# Changing a nanobody against a DUF1828 domain-containing protein

The target was a DUF1828 domain-containing protein from the Bacteroidota/Chlorobiota group.

Target sequence: MKSKASWVELYRNKKGVIYQCENTHKFIVEFGGTTTFFTFQQFKDFGRVIAQINLNVMLERIERAFDVEIIYLPQNDQIYQLEVCEVYYLKDLLAGAKAFLELNSLLHELAISAFETENCSIA

Starting nanobody, numbered sequentially along the chain: QVQLVESGGGLVQPGGSLRLSCAASGSISSPNIMGWYRQAPGEQRESVASMANDGDTDYADSVKGRFTISRDNAKNTVALQMNSLKPEDTAVYYCHALLYEGRSLTDYWGQGTQVTVSS

The two are predicted to dock like this:
């Protein structure tokens, strides 16, 4: 059992939460009662693919029994079985974490740029 | 049944260039992501470059400006142009495809092609 003390929360919604481990830099996705660990590249690829799932196509399949999307991640030893609502929340979760990372990267660049512009005068 | 076939590896001197190619064989939809990973002896496999089917690209910091990924979605092929090669680029390079099809997200991997940068 790994301690969550080193996990920094990136984004949370009704169905899950995403963290990044400060020590390993791996991403942790807790969703639907499961926990999945990703490298940075795996996390980016997962987000890119989940964003491409078309919810309208899923809704059009409603007359098929058990409207469930299966997402098998053999490298992460994980299988997600998701209803349309769960796919919606997973899309939101991954998009929210991406936005958080992009905002933090921008703030870091602005802080560095402000420092390099100088006038860090001693009062 | 999908097979990824790499080509273009070999031995090259520092500063040289190589072009890796990979074709997906079999009857598949266009992969959502195609790309390249590499693994040096005793190291973990790492991503080098990837390209989504909408043209979005991603590069490892260590290869930015030196490597260029390109993709032909109609042929399900991906290529990696490697310029200004360094000894640190020595590794087995693996073609990778990520395909969402039939309600499954599946990784496909090539057998790998050796790239050696040495004088």
């Amino acid at each position: 059992m790994k301690s969550k003390a080193s996990w920094v929360e990136l984004y949370r919604n009704k169905k899950g939460v995403i963290y990044q481990c400060e020590n390993t830099h791996k991403f942790i996705v807790e969703f639907g009662g499961t926990t999945t660990f990703f490298t940075f590249q795996q996390f980016k690829d997962f987000g890119r693919v989940i964003a491409q799932i078309n919810l309208n196509v899923m809704l059009e399949r409603i007359e098929r029994a058990f409207d469930v999307e299966i997402i098998y991640l053999p490298q992460n030893d994980q299988i997600y079985q998701l209803e349309v609502c769960e796919v919606y929340y997973l899309k939101d979760l991954l998009a929210g974490a991406k936005a958080f990372l992009e905002l933090n990267s921008l703030l870091h660049e602005l802080a560095i740029s402000a420092f390099e512009t100088e006038n860090c005068s001693i009062a | 049944q999908v097979q990824l076939v790499e080509s273009g590896g070999g031995l090259v001197q520092p500063g040289g260039s190589l072009r890796l190619s990979c074709a997906a064989s079999g009857s598949i939809s266009s992969p959502n992501i195609m790309g390249w990973y590499r693994q040096a002896p005793g190291e973990q496999r790492e991503s080098v470059a990837s390209m989504a089917n909408d043209g979005d690209t991603d590069y490892a910091d260590s290869v930015k400006g030196r490597f260029t990924i390109s993709r032909d979605n109609a042929k399900n092929t991906v290529a990696l142009q490697m310029n200004s090669l360094k000894p640190e680029d020595t590794a087995v390079y693996y073609c990778h495809a990520l395909l969402y099809e039939g309600r499954s997200l599946t990784d496909y991997w090539g057998q790998g092609t050796q790239v050696t940068v040495s004088s």

All structures and binding effects described here were computed, and none was measured.

## Round 1: serine 104 to tyrosine, leucine 105 to phenylalanine

Changing serine 104 to tyrosine and leucine 105 to phenylalanine in the binder's CDR3 gave a predicted gain in binding over the starting sequence. Ser104 had only grazed target Ile70, whereas Tyr104 rested against target Tyr72. Phe105 kept leucine's contacts with target Val49, Ile71 and Leu73, reached Phe46 and Ile50, and formed a backbone hydrogen bond with Tyr72. The ring probably filled more of this hydrophobic patch between helix and strand, though the round could not apportion credit. Both changes entered the parent sequence.

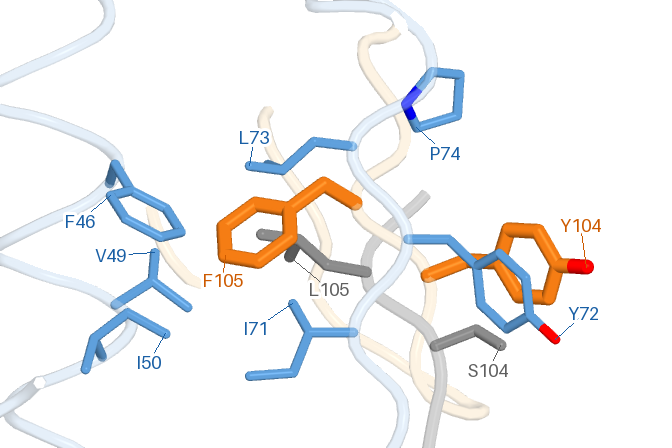
Serine 104 to tyrosine and leucine 105 to phenylalanine, with old side chains gray, new ones orange, and target residues including Phe46, Val49 and Tyr72 blue. Dashes in these pictures mark polar contacts in a single prediction; the text counts only contacts that most of the models share.

## Round 2: tyrosine 104 to threonine, phenylalanine 105 to glycine

Taking tyrosine 104 to threonine and phenylalanine 105 to glycine was predicted to make binding much weaker, and the parent sequence was kept. No reliable pose emerged. The binder had lost both the ring against target Tyr72 and the ring in the hydrophobic patch, which glycine would presumably leave empty.

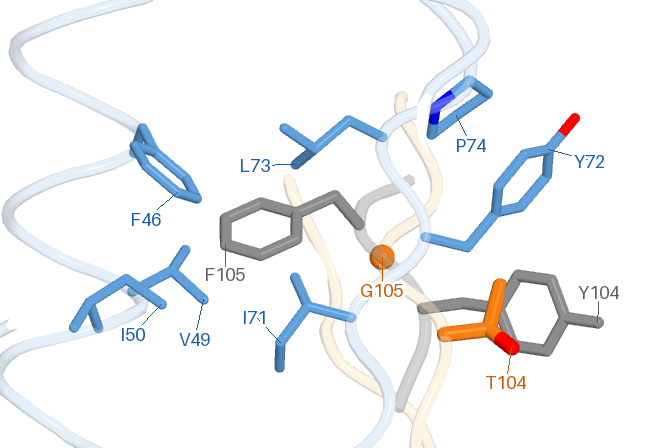
Tyrosine 104 to threonine and phenylalanine 105 to glycine, near target Phe46, Ile71 and Tyr72.

## Round 3: phenylalanine 105 to tryptophan

For phenylalanine 105 to tryptophan, the computed verdict on binding was strongly unfavorable, and the change was dropped. The variant could not be placed with confidence. Phenylalanine had fitted among target Phe46, Val49, Ile50, Ile71 and Leu73, so the larger indole may have exceeded the available room.

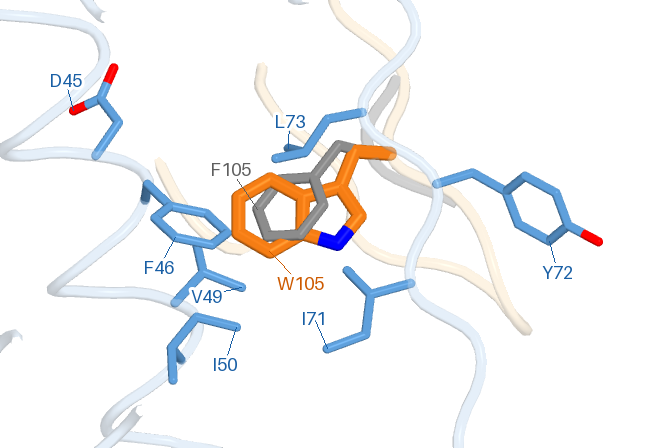
Phenylalanine 105 to tryptophan, laid onto the parent's pose among target Phe46, Val49, Ile71 and Leu73.

## Round 4: leucine 98 to valine, tyrosine 100 to aspartate

With leucine 98 changed to valine and tyrosine 100 to aspartate, modelled binding weakened sharply, and neither CDR3 change was kept. Leu98 had lain against target Asp45, while Tyr100 had covered target Val49, Ile53 and Ile71 and hydrogen-bonded to Glu69. The new pose was uncertain. Aspartate would plausibly forfeit that packing and repel Glu69, but the shorter valine could also have contributed.

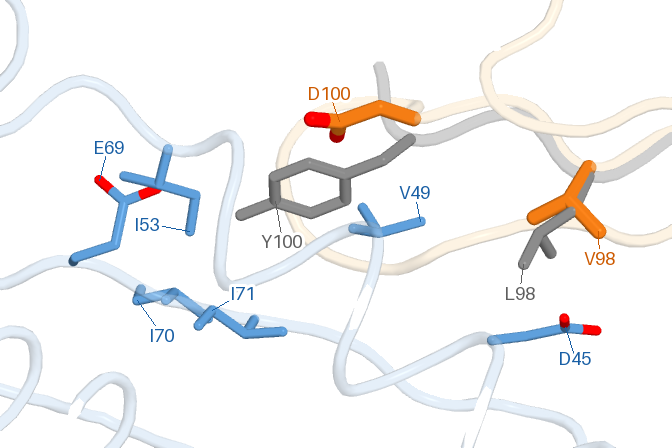
Leucine 98 to valine and tyrosine 100 to aspartate, overlaid on the parent's pose beside target Asp45, Val49 and Glu69.

## Round 5: aspartate 58 to glutamine

Changing aspartate 58 to glutamine in CDR2 produced a large predicted loss of binding relative to the parent sequence, so aspartate stayed. Both side chains packed against target Lys44, but only aspartate made a salt bridge with it. The negative charge therefore seemed to be what mattered.

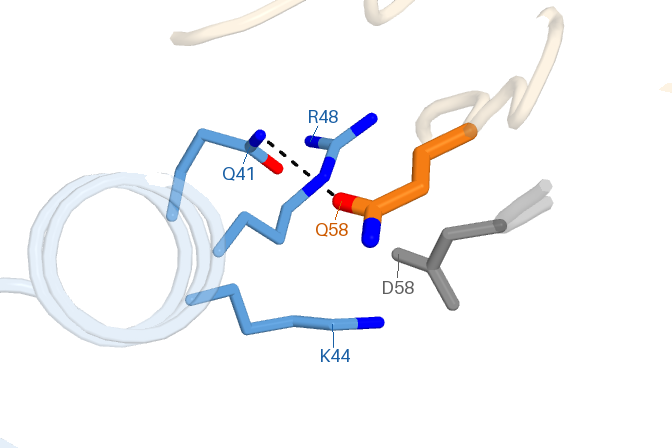
Aspartate 58 to glutamine, with target Gln41, Lys44 and Arg48.

## Round 6: aspartate 107 to leucine

Converting aspartate 107 to leucine in CDR3 was expected to make binding far weaker, and the parent sequence stood. Asp107 had touched and hydrogen-bonded to Gln75 in a target loop. A leucine side chain cannot make that bond, although without a trustworthy pose this remained a tentative explanation.

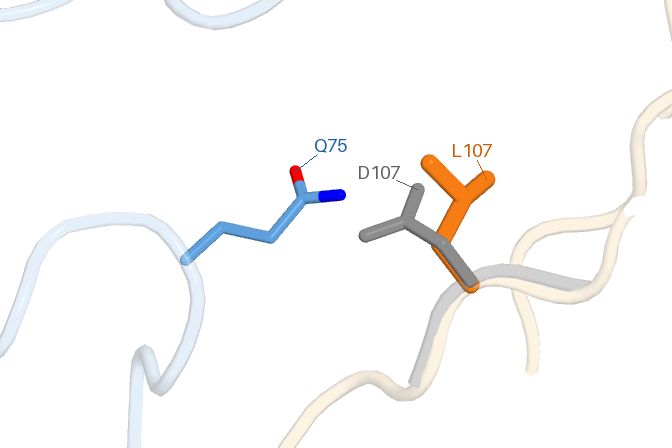
Aspartate 107 to leucine, laid onto the parent's pose next to target Gln75.

## Round 7: aspartate 54 to asparagine, aspartate 56 to glutamate

For aspartate 54 to asparagine with aspartate 56 to glutamate, both in CDR2, the binding prediction was strongly unfavorable, and the pair was discarded. Asp54 had only brushed target Gln52, whereas Asp56 had held target Arg48 through a salt bridge and a backbone hydrogen bond. The variant had no dependable pose. Glutamate's extra length may have upset the geometry at Arg48, but the two changes were not separated.

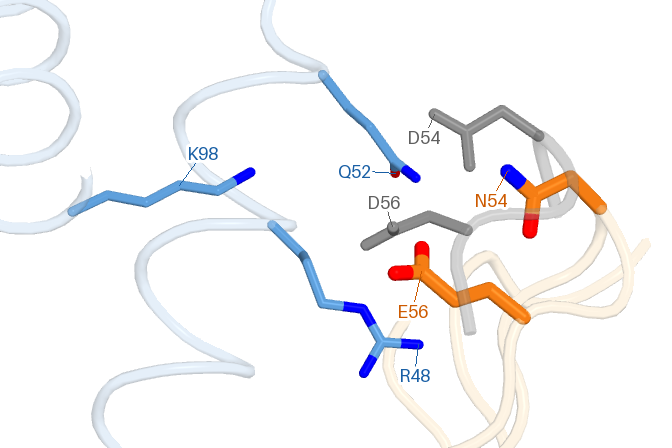
Aspartate 54 to asparagine and aspartate 56 to glutamate, with target Arg48, Gln52 and Lys98.

## Round 8: arginine 103 to glycine

When arginine 103 was changed to glycine in CDR3, predicted binding strengthened, and Gly103 joined the parent sequence. Arginine had leaned on target Ile70 and Tyr72; glycine kept only the backbone hydrogen bond to Tyr72. Elsewhere, binder Asp58 and Tyr100 lost their packing against target Lys44 and Ile71, respectively, and binder Asp107 lost its hydrogen bond to Gln75.

The contacts thus did not explain the gain. Glycine may have let the loop meet the target strand with less strain.

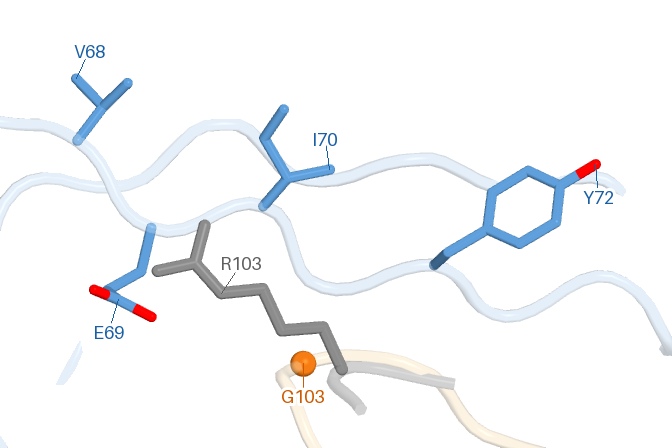
Arginine 103 to glycine, beside target Val68, Glu69, Ile70 and Tyr72.

## Round 9: phenylalanine 105 to leucine

Returning phenylalanine 105 to leucine gave a computed loss of binding against the parent sequence, so the ring was retained. Leucine preserved the backbone bond to target Tyr72 and contact with Phe46, Val49 and Leu73, but missed Ile50 and Ile71. Binder Tyr100 regained contacts with target Glu69 and Ile71 without making up the difference. This isolated a benefit of phenylalanine, probably its fuller occupation of the patch.

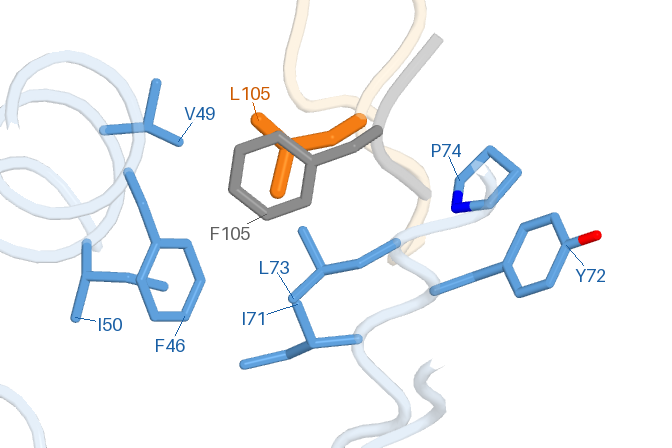
Phenylalanine 105 to leucine, among target Phe46, Val49, Ile50, Ile71 and Leu73.

## Round 10: glycine 103 to glutamate

Changing the binder's glycine 103 to glutamate was predicted to make binding weaker, and glycine stayed. Glutamate kept the backbone bond to target Tyr72 and added packing against Ile70, while binder Tyr100 picked up target Ile71. However, the new carboxylate sat near target Glu69, and repulsion may have added to the cost of losing glycine's flexibility.

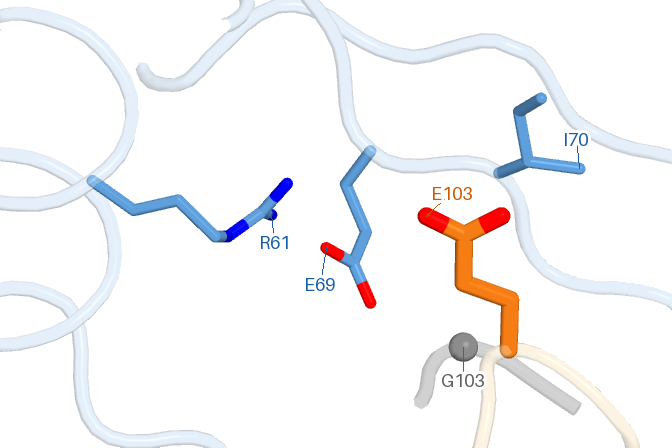
Glycine 103 to glutamate, with target Arg61, Glu69 and Ile70.

## Round 11: asparagine 32 to glutamine

For asparagine 32 to glutamine in CDR1, the modelled effect on binding was about neutral, and the parent sequence was left alone. Glutamine still lay against target Val49 but lacked asparagine's hydrogen bond to Gln52, suggesting that this bond contributed little.

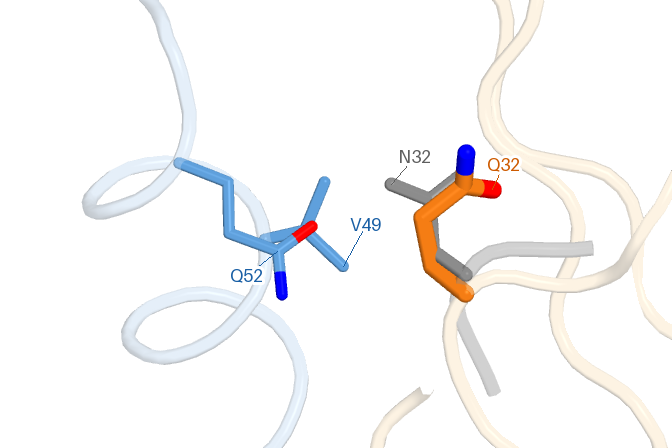
Asparagine 32 to glutamine, beside target Val49 and Gln52.

## Round 12: isoleucine 33 to glycine

With isoleucine 33 changed to glycine, predicted binding fell steeply, and the change was rejected. This CDR1 side chain had sat against Asp45, Arg48 and Val49 on the target helix. No convincing pose was found, but glycine would presumably leave that face uncovered and might also loosen the loop.

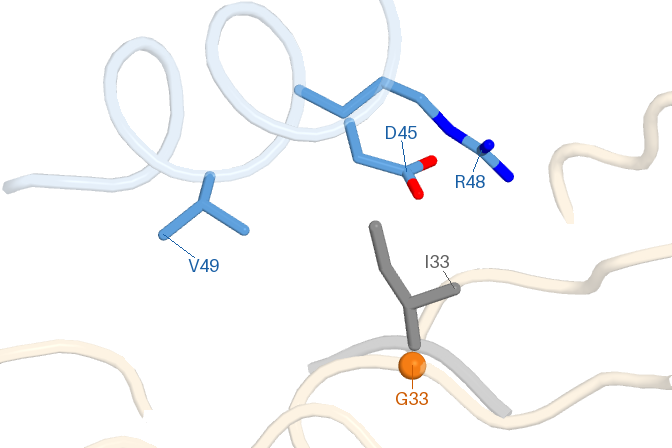
Isoleucine 33 to glycine, overlaid on the parent's pose against target Asp45, Arg48 and Val49.

## Round 13: leucine 98 to methionine, phenylalanine 105 to histidine

Combining leucine 98 to methionine with phenylalanine 105 to histidine resulted in a large computed loss of binding, and neither was carried forward. In the parent, Leu98 only skimmed target Asp45 and Val49, while Phe105 occupied the hydrophobic patch. Burying a polar imidazole there was a plausible cause, though the pose was unreliable and methionine could not be excluded.

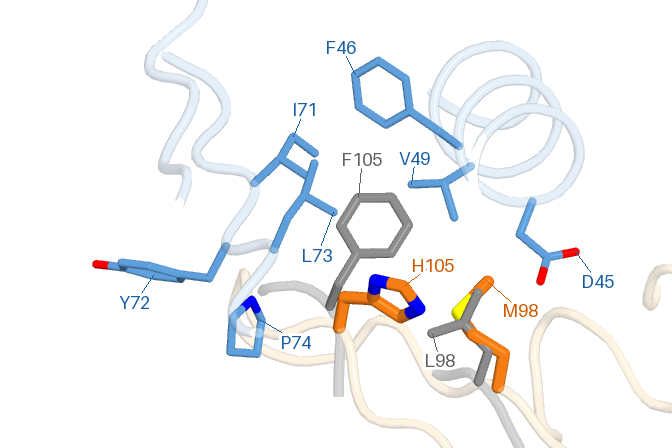
Leucine 98 to methionine and phenylalanine 105 to histidine, near target Asp45, Phe46, Val49 and Leu73.

## Round 14: aspartate 54 to methionine, glycine 103 to tryptophan

Taking aspartate 54 to methionine and glycine 103 to tryptophan was expected to make binding much weaker, so the parent sequence remained. Asp54 had scarcely reached target Gln52, and Gly103 had paired with the backbone of target Tyr72. Tryptophan may have been hard to accommodate beside the strand, but with two changes and an uncertain pose the cause stayed open.

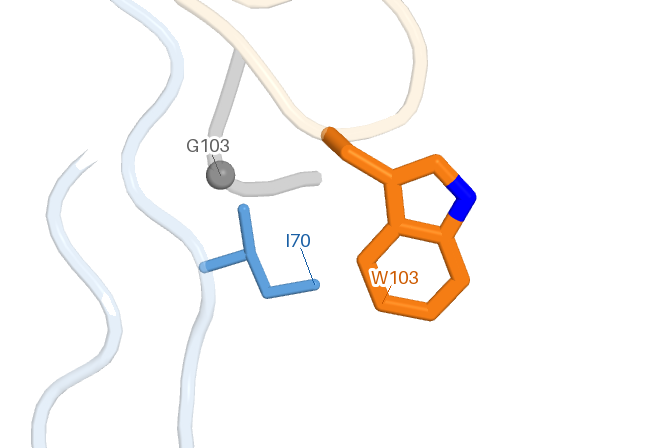
Glycine 103 to tryptophan, laid onto the parent's pose beside target Ile70.

## Round 15: glycine 103 to isoleucine

For glycine 103 to isoleucine, the predicted verdict on binding was strongly unfavorable, and glycine was again kept. Isoleucine retained the backbone bond to target Tyr72 and packed against Ile70, while binder Tyr100 gained contacts with target Glu69, Ile70 and Ile71. Nothing in these contacts accounted for the loss. Glycine's advantage over every alternative tried suggested that the loop needed its backbone freedom, which a beta-branched residue would particularly restrict.

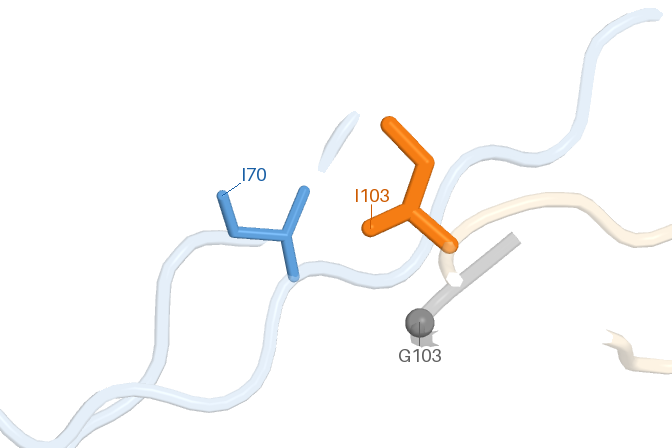
Glycine 103 to isoleucine, next to target Ile70.

## Round 16: aspartate 54 to alanine

When aspartate 54 was changed to alanine, modelled binding persisted essentially unchanged, and the change was not adopted. Either residue made only glancing contact with target Gln52, and a hydrogen bond gained between binder Tyr100 and target Glu69 brought no evident benefit. This carboxylate appeared dispensable.

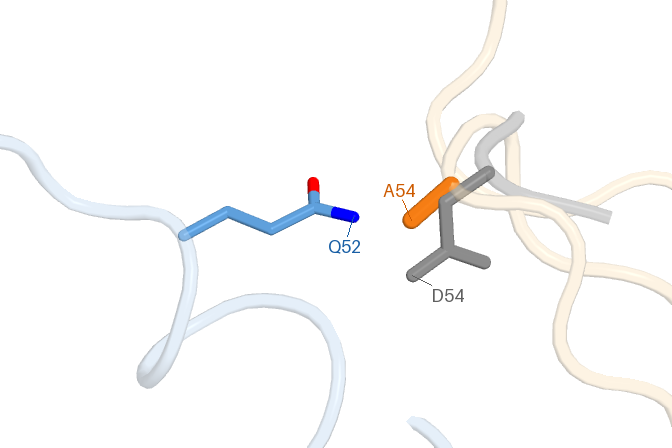
Aspartate 54 to alanine, near target Gln52.

## Round 17: tyrosine 104 to valine

Changing tyrosine 104 to valine gave a predicted gain in binding over the parent sequence, and valine was kept. Like tyrosine, it rested on target Tyr72 and Pro74. Binder Tyr100 gained hydrogen bonds to target Glu69 and the Ile70 backbone, plus packing against Ile71, while binder Phe105 lost touch with target Ile50. Valine's preference for extended backbones may have suited pairing with the target strand. The Tyr100 contacts alone were a doubtful explanation, since they had also appeared in round 15.

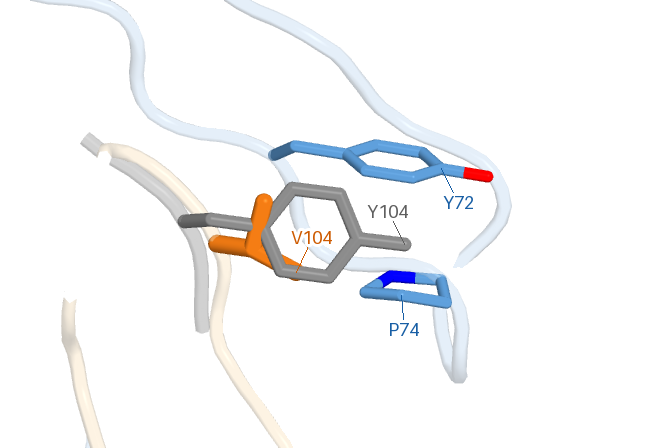
Tyrosine 104 to valine, against target Tyr72 and Pro74.

## The final design

The round 17 variant was the best overall, with predicted binding far better than at the start. It carried arginine 103 to glycine, serine 104 to valine and leucine 105 to phenylalanine.

Final sequence: QVQLVESGGGLVQPGGSLRLSCAASGSISSPNIMGWYRQAPGEQRESVASMANDGDTDYADSVKGRFTISRDNAKNTVALQMNSLKPEDTAVYYCHALLYEGGVFTDYWGQGTQVTVSS

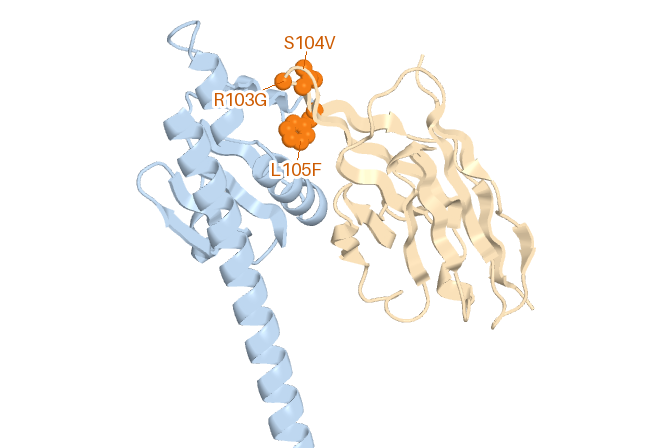
The whole final complex, with the target pale blue, the binder pale orange, and side chains that differ from the start as orange spheres.

## What this target wanted from a binder

The predictions favored a CDR3 paired with the target's backbone at Tyr72, with flexible glycine at binder position 103, compact valine at 104, and phenylalanine at 105 among target Phe46, Val49, Ile71 and Leu73. Binder Tyr100 added aromatic packing and hydrogen bonds nearby, though it was never changed alone.

Along the target helix, they favored hydrophobic bulk at binder Ile33 and a carboxylate at binder Asp58 facing target Lys44. Binder Asp56 against target Arg48 probably mattered too. Binder Asp107 was preferred to leucine despite making no contact in the final model, whereas positions 32 and 54 tolerated glutamine and alanine, respectively.

The changes to avoid, on these predictions, were adding a side chain at 103, putting anything smaller, larger or more polar at 105, stripping the side chain from 33, and neutralizing 58. Extra contacts alone did not reliably improve predicted binding.